Student: The target is a DUF739 domain-containing protein from Selenomonas: MGAQFNYNKLKGRIVEKLGSQTALATQMGISAITLTQKLKGRVAFKNDEILHMSRILDIPSNDIPVYFFCNED

The starting nanobody, numbered sequentially, is: QVQLQESGGGLVQPGGSLRLSCAASGTGFRLRAAGWYRQAPGKERELVASINSNGQTLYAESVEGRFTISRDNVKNTLYLQMNSLKPEDTAMYYCRDLRRDSWGQGTQVTVSS

All structures and binding effects here come from computation, not measurement.

In the first trial, binder Ser53 in CDR2 only grazes target Glu72. How would you characterise Ser53 to Gly?

Tutor: Unfavourable: predicted binding suffers. The glycine backbone hydrogen-bonds to target Glu72, but binder Leu58 loses target Ile64. Added loop flexibility may outweigh the new bond.

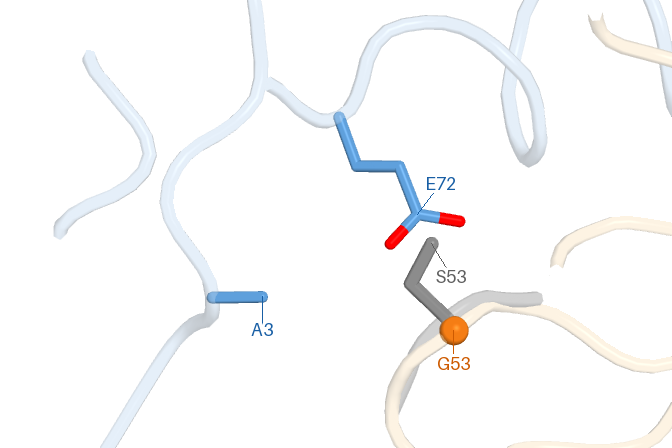
Ser53 to Gly near target Ala3 and Glu72, with the old side chain gray, the new residue orange and the target blue. Here and below, any dashes link polar atoms that lie close in one sampled model; the discussion ignores those that don't recur across predictions.

Student: Binder Leu98 in CDR3 rests on target Pro65 and Cys70. Does Leu98 to Val reduce binding?

Tutor: Yes, the model says it does. Valine touches target Pro65 and Val66 but not Cys70. Although binder Ala33 gains target Phe69, the shorter side chain probably fills this hydrophobic patch less well.

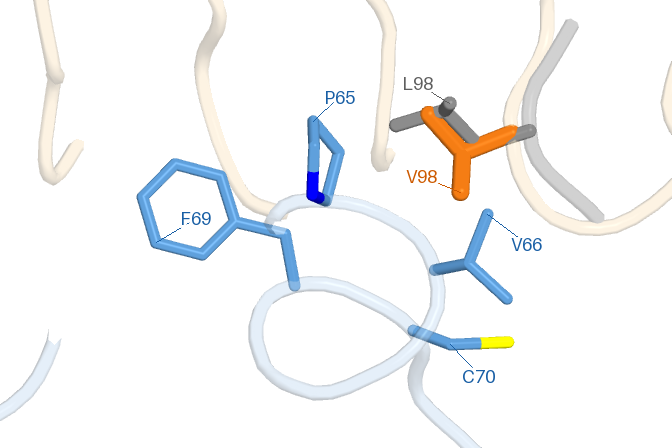
Leu98 to Val beside target Pro65, Val66, Phe69 and Cys70.

Student: Binder Gln56 in CDR2 hydrogen-bonds to target Asn47 and the Phe45 backbone, and lies against Phe69. How does Gln56 to His with Ser53 to Asn compare with the working design?

Tutor: It falls far short in predicted affinity, with no reliable pose. A rigid histidine may not reproduce glutamine's hydrogen bonds, but either mutation could be responsible.

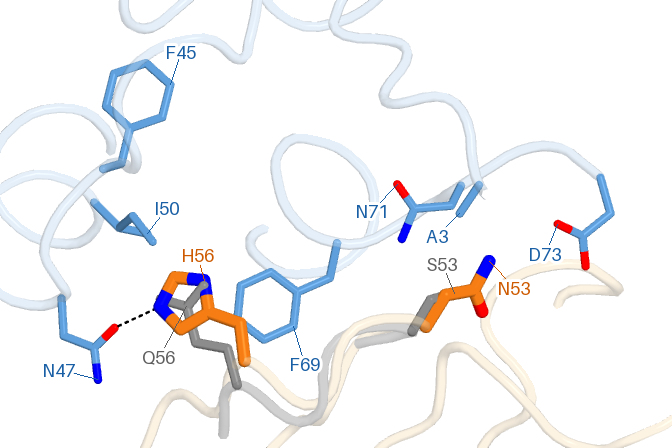
Gln56 to His and Ser53 to Asn near target Phe45, Asn47, Phe69 and Asn71.

Student: How does binding shift, if at all, when that lightly engaged Ser53 goes to Arg?

Tutor: It hardly shifts in the prediction. Arginine hydrogen-bonds to target Gln4, touches Phe5 and forms salt bridges with Glu72 and Asp73. The cost of desolvating and ordering it may cancel those gains. We keep the starting design.

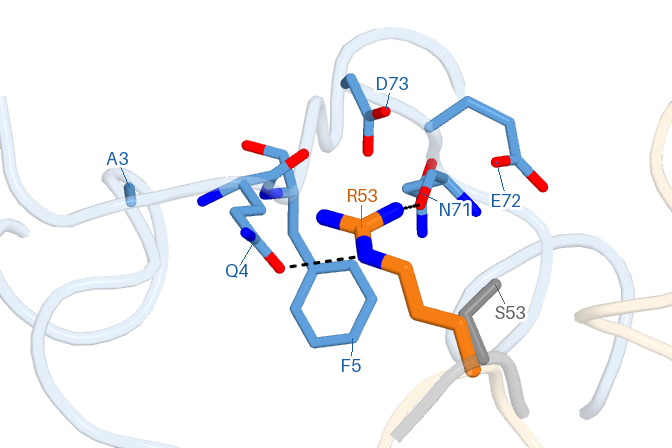
Ser53 to Arg among target Gln4, Phe5, Glu72 and Asp73.

Student: Binder Leu58 in CDR2 contacts target Asn47, Ile64 and Phe69. What verdict would you give Leu58 to Ile with Leu98 to Ile?

Tutor: Neutral; computed binding is flat, so neither stays. Ile58 meets target Ile50, Leu51 and Phe69, while Ile98 covers Pro65, Val66 and Cys70. Binder Leu47 gains target Ser61 and Ile64, but hydrogen bonds to target Asn62 and Asn47 are lost, apparently an even trade.

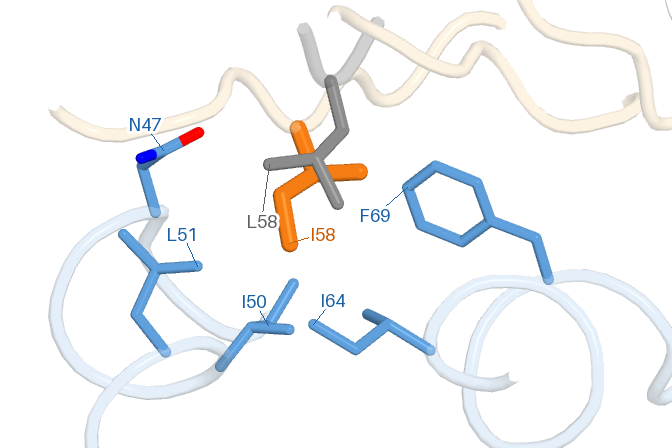
Leu58 to Ile beside target Asn47, Ile50, Leu51, Ile64 and Phe69.

Student: Binder Ala33 in CDR1 sits against target Cys70. What is the effect of Ala33 to Lys with Ser53 to Asn?

Tutor: Predicted binding suffers badly, and no dependable pose emerges. Lysine may be too long and charged for that spot. However, both pairs containing Asn53 fare this way, so it is also a suspect.

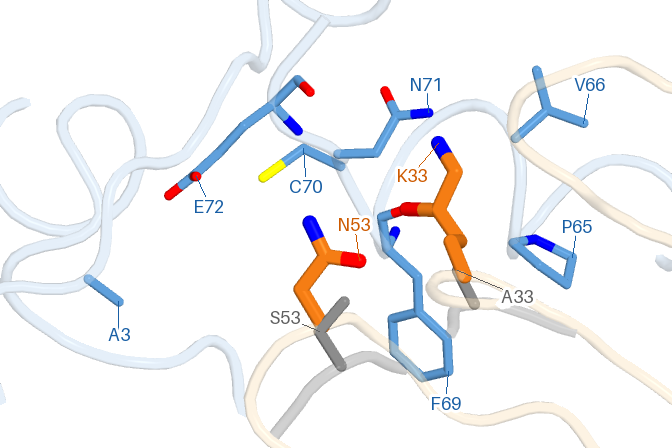
Ala33 to Lys and Ser53 to Asn near target Phe69, Cys70, Asn71 and Glu72.

Student: Binder Asn52 in CDR2 touches target Phe5 and Phe69. Does Asn52 to Ala reduce binding?

Tutor: No, predicted binding holds. Alanine keeps Phe69 and gives up Phe5, suggesting that the amide adds little. With no gain, Asn52 stays.

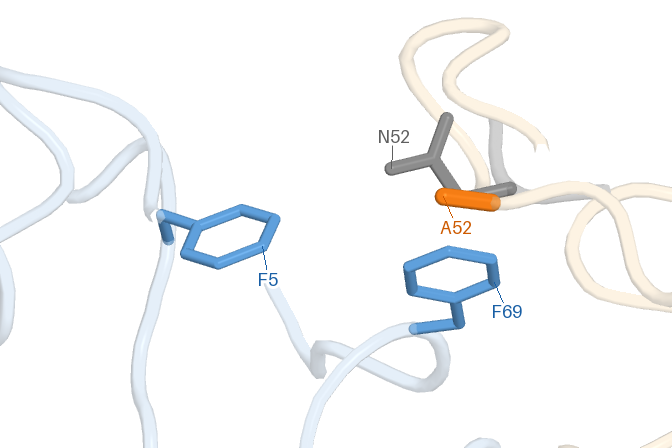
Asn52 to Ala beside target Phe5 and Phe69.

Student: In CDR2, binder Ile51 brushes target Phe69, and the Thr57 backbone hydrogen-bonds to target Asn47. How does Ile51 to His with Thr57 to Ser compare?

Tutor: It falls short of the working design in the model. Both contacts persist, so they don't explain the drop. Position 51 usually faces a nanobody's core, where histidine may fit poorly.

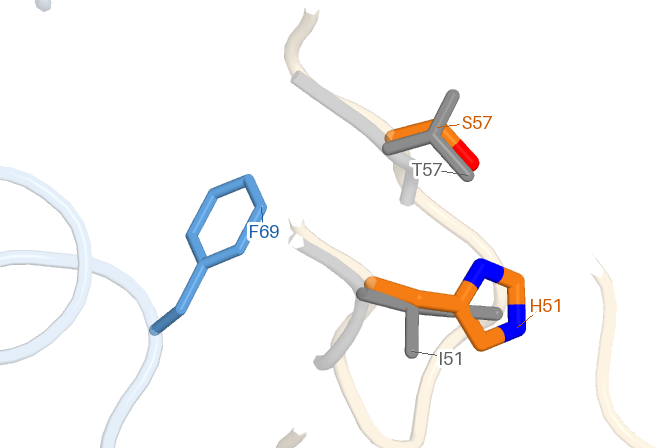
Ile51 to His and Thr57 to Ser near target Phe69.

Student: And how does binding shift with Ile51 to Glu alone?

Tutor: Downward, by prediction. Glutamate still just brushes target Phe69, and binder Leu58 picks up target Leu51. Both polar replacements fit the idea that isoleucine supports the loop from within.

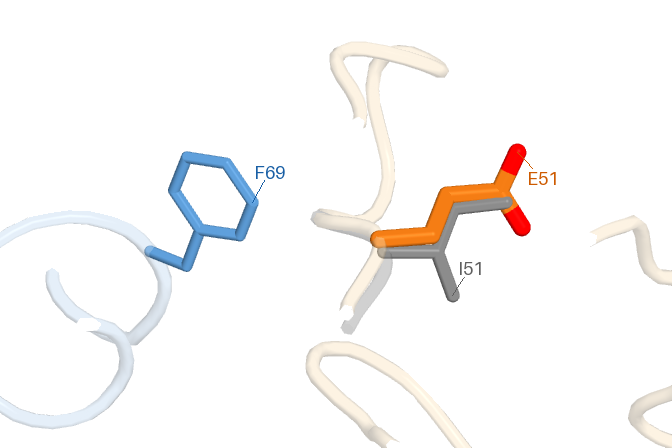
Ile51 to Glu near target Phe69.

Student: Binder Ser50 in CDR2 nestles against target Pro65 and Phe69. Your verdict on Ser50 to Asn with Leu98 to Ile?

Tutor: Unfavourable; computed binding goes down. Asn50 keeps only Phe69, and Ile98 only Pro65. Despite new contacts from binder Leu58 and Tyr59, framework residues Tyr37, Arg45 and Leu47 lose their hydrogen bonds to target Asn62. Ile98 appeared in a neutral pair, so the bulkier Asn50 may be shifting the binder, though that is unproven.

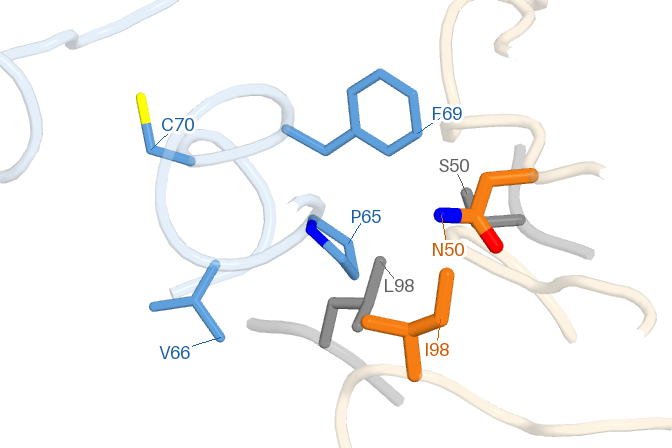
Ser50 to Asn and Leu98 to Ile beside target Pro65, Val66, Phe69 and Cys70.

Student: Binder Asn54 in CDR2 touches target Met1, while Arg96 in CDR3 skims target Asn62 and Val66. Characterise Asn54 to Arg with Arg96 to Met.

Tutor: Predicted binding suffers greatly. Arg54 hydrogen-bonds to the target Ala3 backbone and touches Phe5, while Met96 makes no lasting contact. That hardly explains so large a loss; perhaps Arg96 helps shape CDR3.

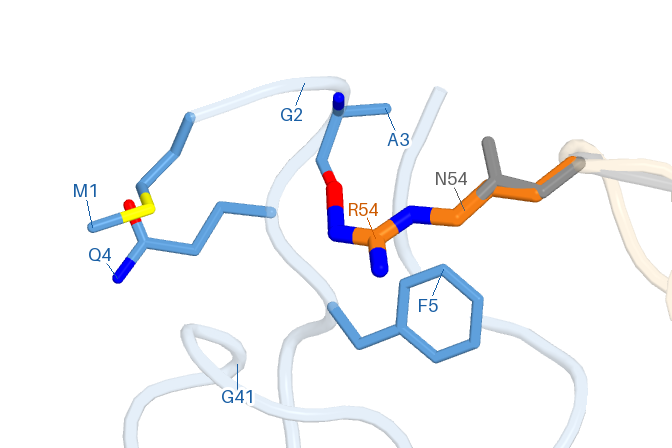
Asn54 to Arg near target Met1, Ala3 and Phe5.

Student: Back to Ala33, against target Cys70, and Ser53, near target Glu72. Does Ala33 to Gly with Ser53 to Tyr reduce binding?

Tutor: No, it increases predicted binding, and this becomes the working design. The Gly33 backbone hydrogen-bonds to target Asn71, Tyr53 lies on Gln4 and Phe5, and binder Leu98 now reaches target Phe69. Removing the methyl may let the target loop approach while tyrosine covers an aromatic surface, but their contributions can't be separated.

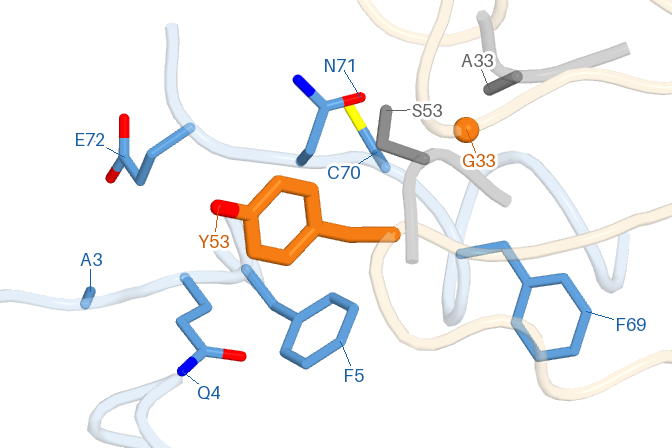
Ala33 to Gly and Ser53 to Tyr near target Gln4, Phe5, Cys70 and Asn71.

Student: Binder Leu98 now contacts target Pro65 and Phe69, and Arg100 in CDR3 grazes target Asp73. How does Leu98 to Arg with Arg100 to Lys compare?

Tutor: It falls far below the working design in predicted affinity, without a trustworthy pose. A charge on that hydrophobic patch seems a likelier cause than the conservative lysine swap.

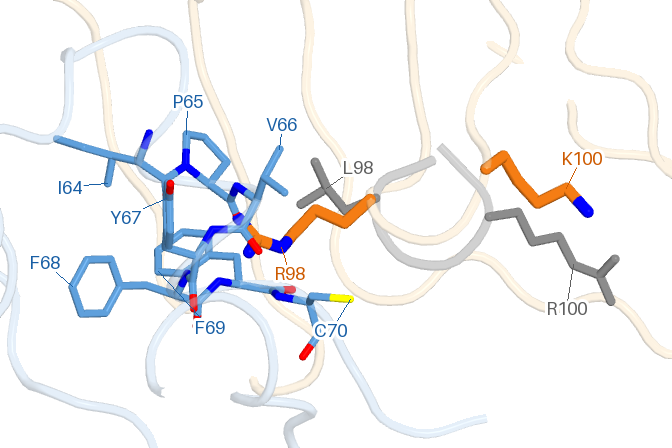
Leu98 to Arg and Arg100 to Lys, laid onto the earlier pose, near target Pro65, Val66 and Phe69.

Student: In the working design, binder Asn54 hydrogen-bonds to target Gln4. How does binding shift with Asn54 to Asp?

Tutor: The prediction shifts downward. Aspartate holds no stable contact, although binder Arg32 gains target Glu72 and Leu98 regains Cys70. It cannot donate a side-chain hydrogen bond, and the target's acidic tail may repel it.

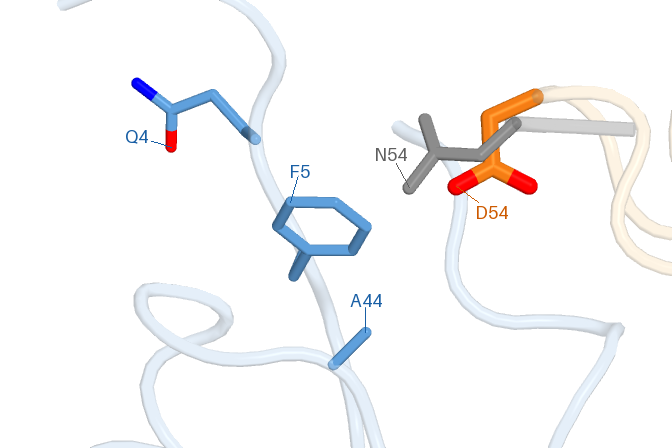
Asn54 to Asp near target Gln4, Phe5 and Ala44.

Student: Binder Tyr53 covers target Gln4 and Phe5. What is your verdict on Tyr53 to Ser with Asn54 to Arg?

Tutor: Neutral; modelled binding is flat, and the working design stands. Serine makes only glancing contact, while Arg54 touches target Phe5 and hydrogen-bonds to the Ala3 and Arg42 backbones, perhaps compensating. That casts more suspicion on Met96 in the earlier pair, though the backgrounds differ.

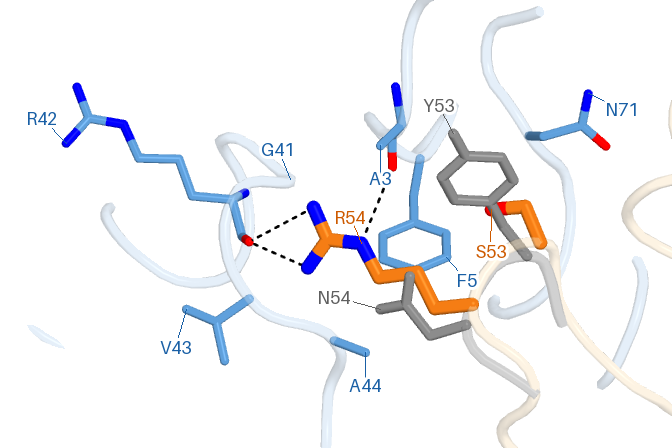
Tyr53 to Ser and Asn54 to Arg near target Ala3, Phe5 and Arg42.

Student: Binder Asn52 and Tyr53 both touch target Phe5. What is the effect of Asn52 to Val with Tyr53 to Thr?

Tutor: Predicted binding suffers severely, with no convincing pose. Since alanine is tolerated at 52, losing the amide is an unlikely explanation. Adjacent beta-branched residues might strain the turn.

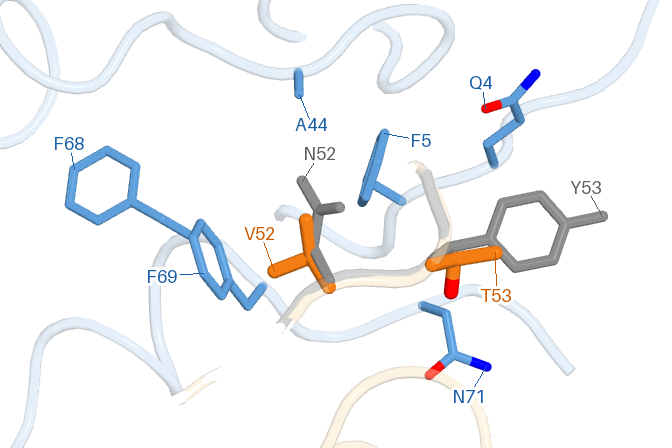
Asn52 to Val and Tyr53 to Thr, laid onto the earlier pose, near target Gln4, Phe5 and Phe69.

Student: Binder Leu58 still meets target Asn47, Ile64 and Phe69. Does Leu58 to Phe reduce binding?

Tutor: Yes, sharply, in the prediction. The ring adds target Ile50 and Leu51, and other contacts appear nearby, but binder Gln56 and Thr57 lose their hydrogen bonds to target Asn47. Its bulk probably displaces that strand.

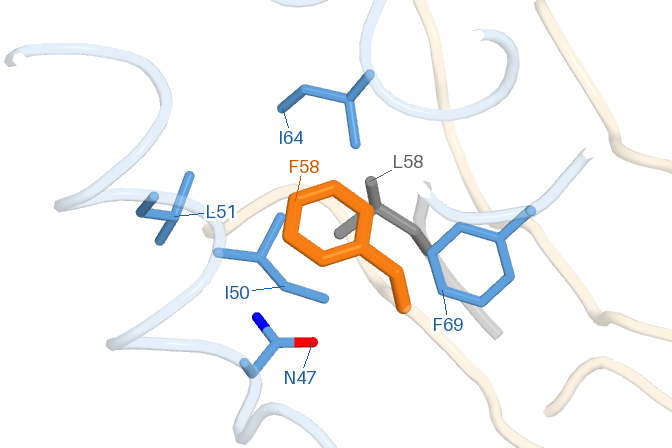
Leu58 to Phe among target Asn47, Ile50, Leu51, Ile64 and Phe69.

Student: With Tyr53 on target Gln4 and Phe5, how does Tyr53 to Val compare?

Tutor: It outperforms the working design in predicted affinity and replaces it. Valine touches only target Phe5, so extra contact isn't the reason. A compact hydrophobic group may simply fit that ring more economically.

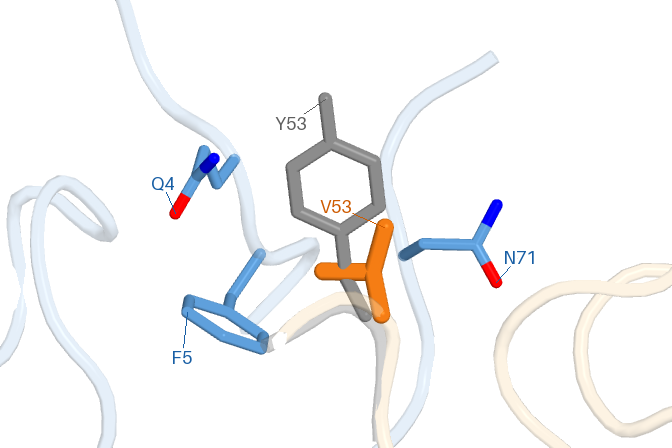
Tyr53 to Val near target Gln4, Phe5 and Asn71.

Student: Which design is best overall?

Tutor: The one carrying Ala33 to Gly and Ser53 to Val, with a confidently modelled interface and far better predicted binding than the start: QVQLQESGGGLVQPGGSLRLSCAASGTGFRLRGAGWYRQAPGKERELVASINVNGQTLYAESVEGRFTISRDNVKNTLYLQMNSLKPEDTAMYYCRDLRRDSWGQGTQVTVSS

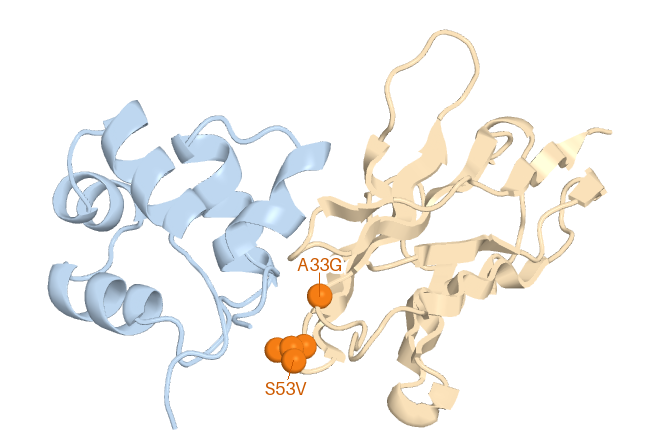
The final complex, with the target pale blue, the binder pale orange and the changed side chains as orange spheres.

Student: So what does this target want from a binder?

Tutor: The predictions favour covering target Phe69 and the helical Pro65 and Ile64 with a small Ser50 and medium hydrophobic side chains at binder positions 58 and 98, preferably leucines. Hydrogen bonds flank that patch: binder Tyr37 and the Arg45 and Leu47 backbones hold target Asn62, while Gln56 and the Thr57 backbone hold target Asn47.

At the target's loops, they favour binder Val53 against Phe5, together with Gly33 bonding to Asn71. Binder Arg32 and Arg99 also touch target Asn71, and Arg99 pairs with Asp73, though neither was varied.

They disfavour polar replacements for Ile51, glycine at 53, aspartate at 54, phenylalanine at 58 and valine at 98. Asparagine at 53, positive charge at 33 or 98, and replacing Gln56 or Arg96 look risky, but appear only in pairs. Extra contacts alone do not ensure better predicted binding, especially when they cost the flanking hydrogen bonds.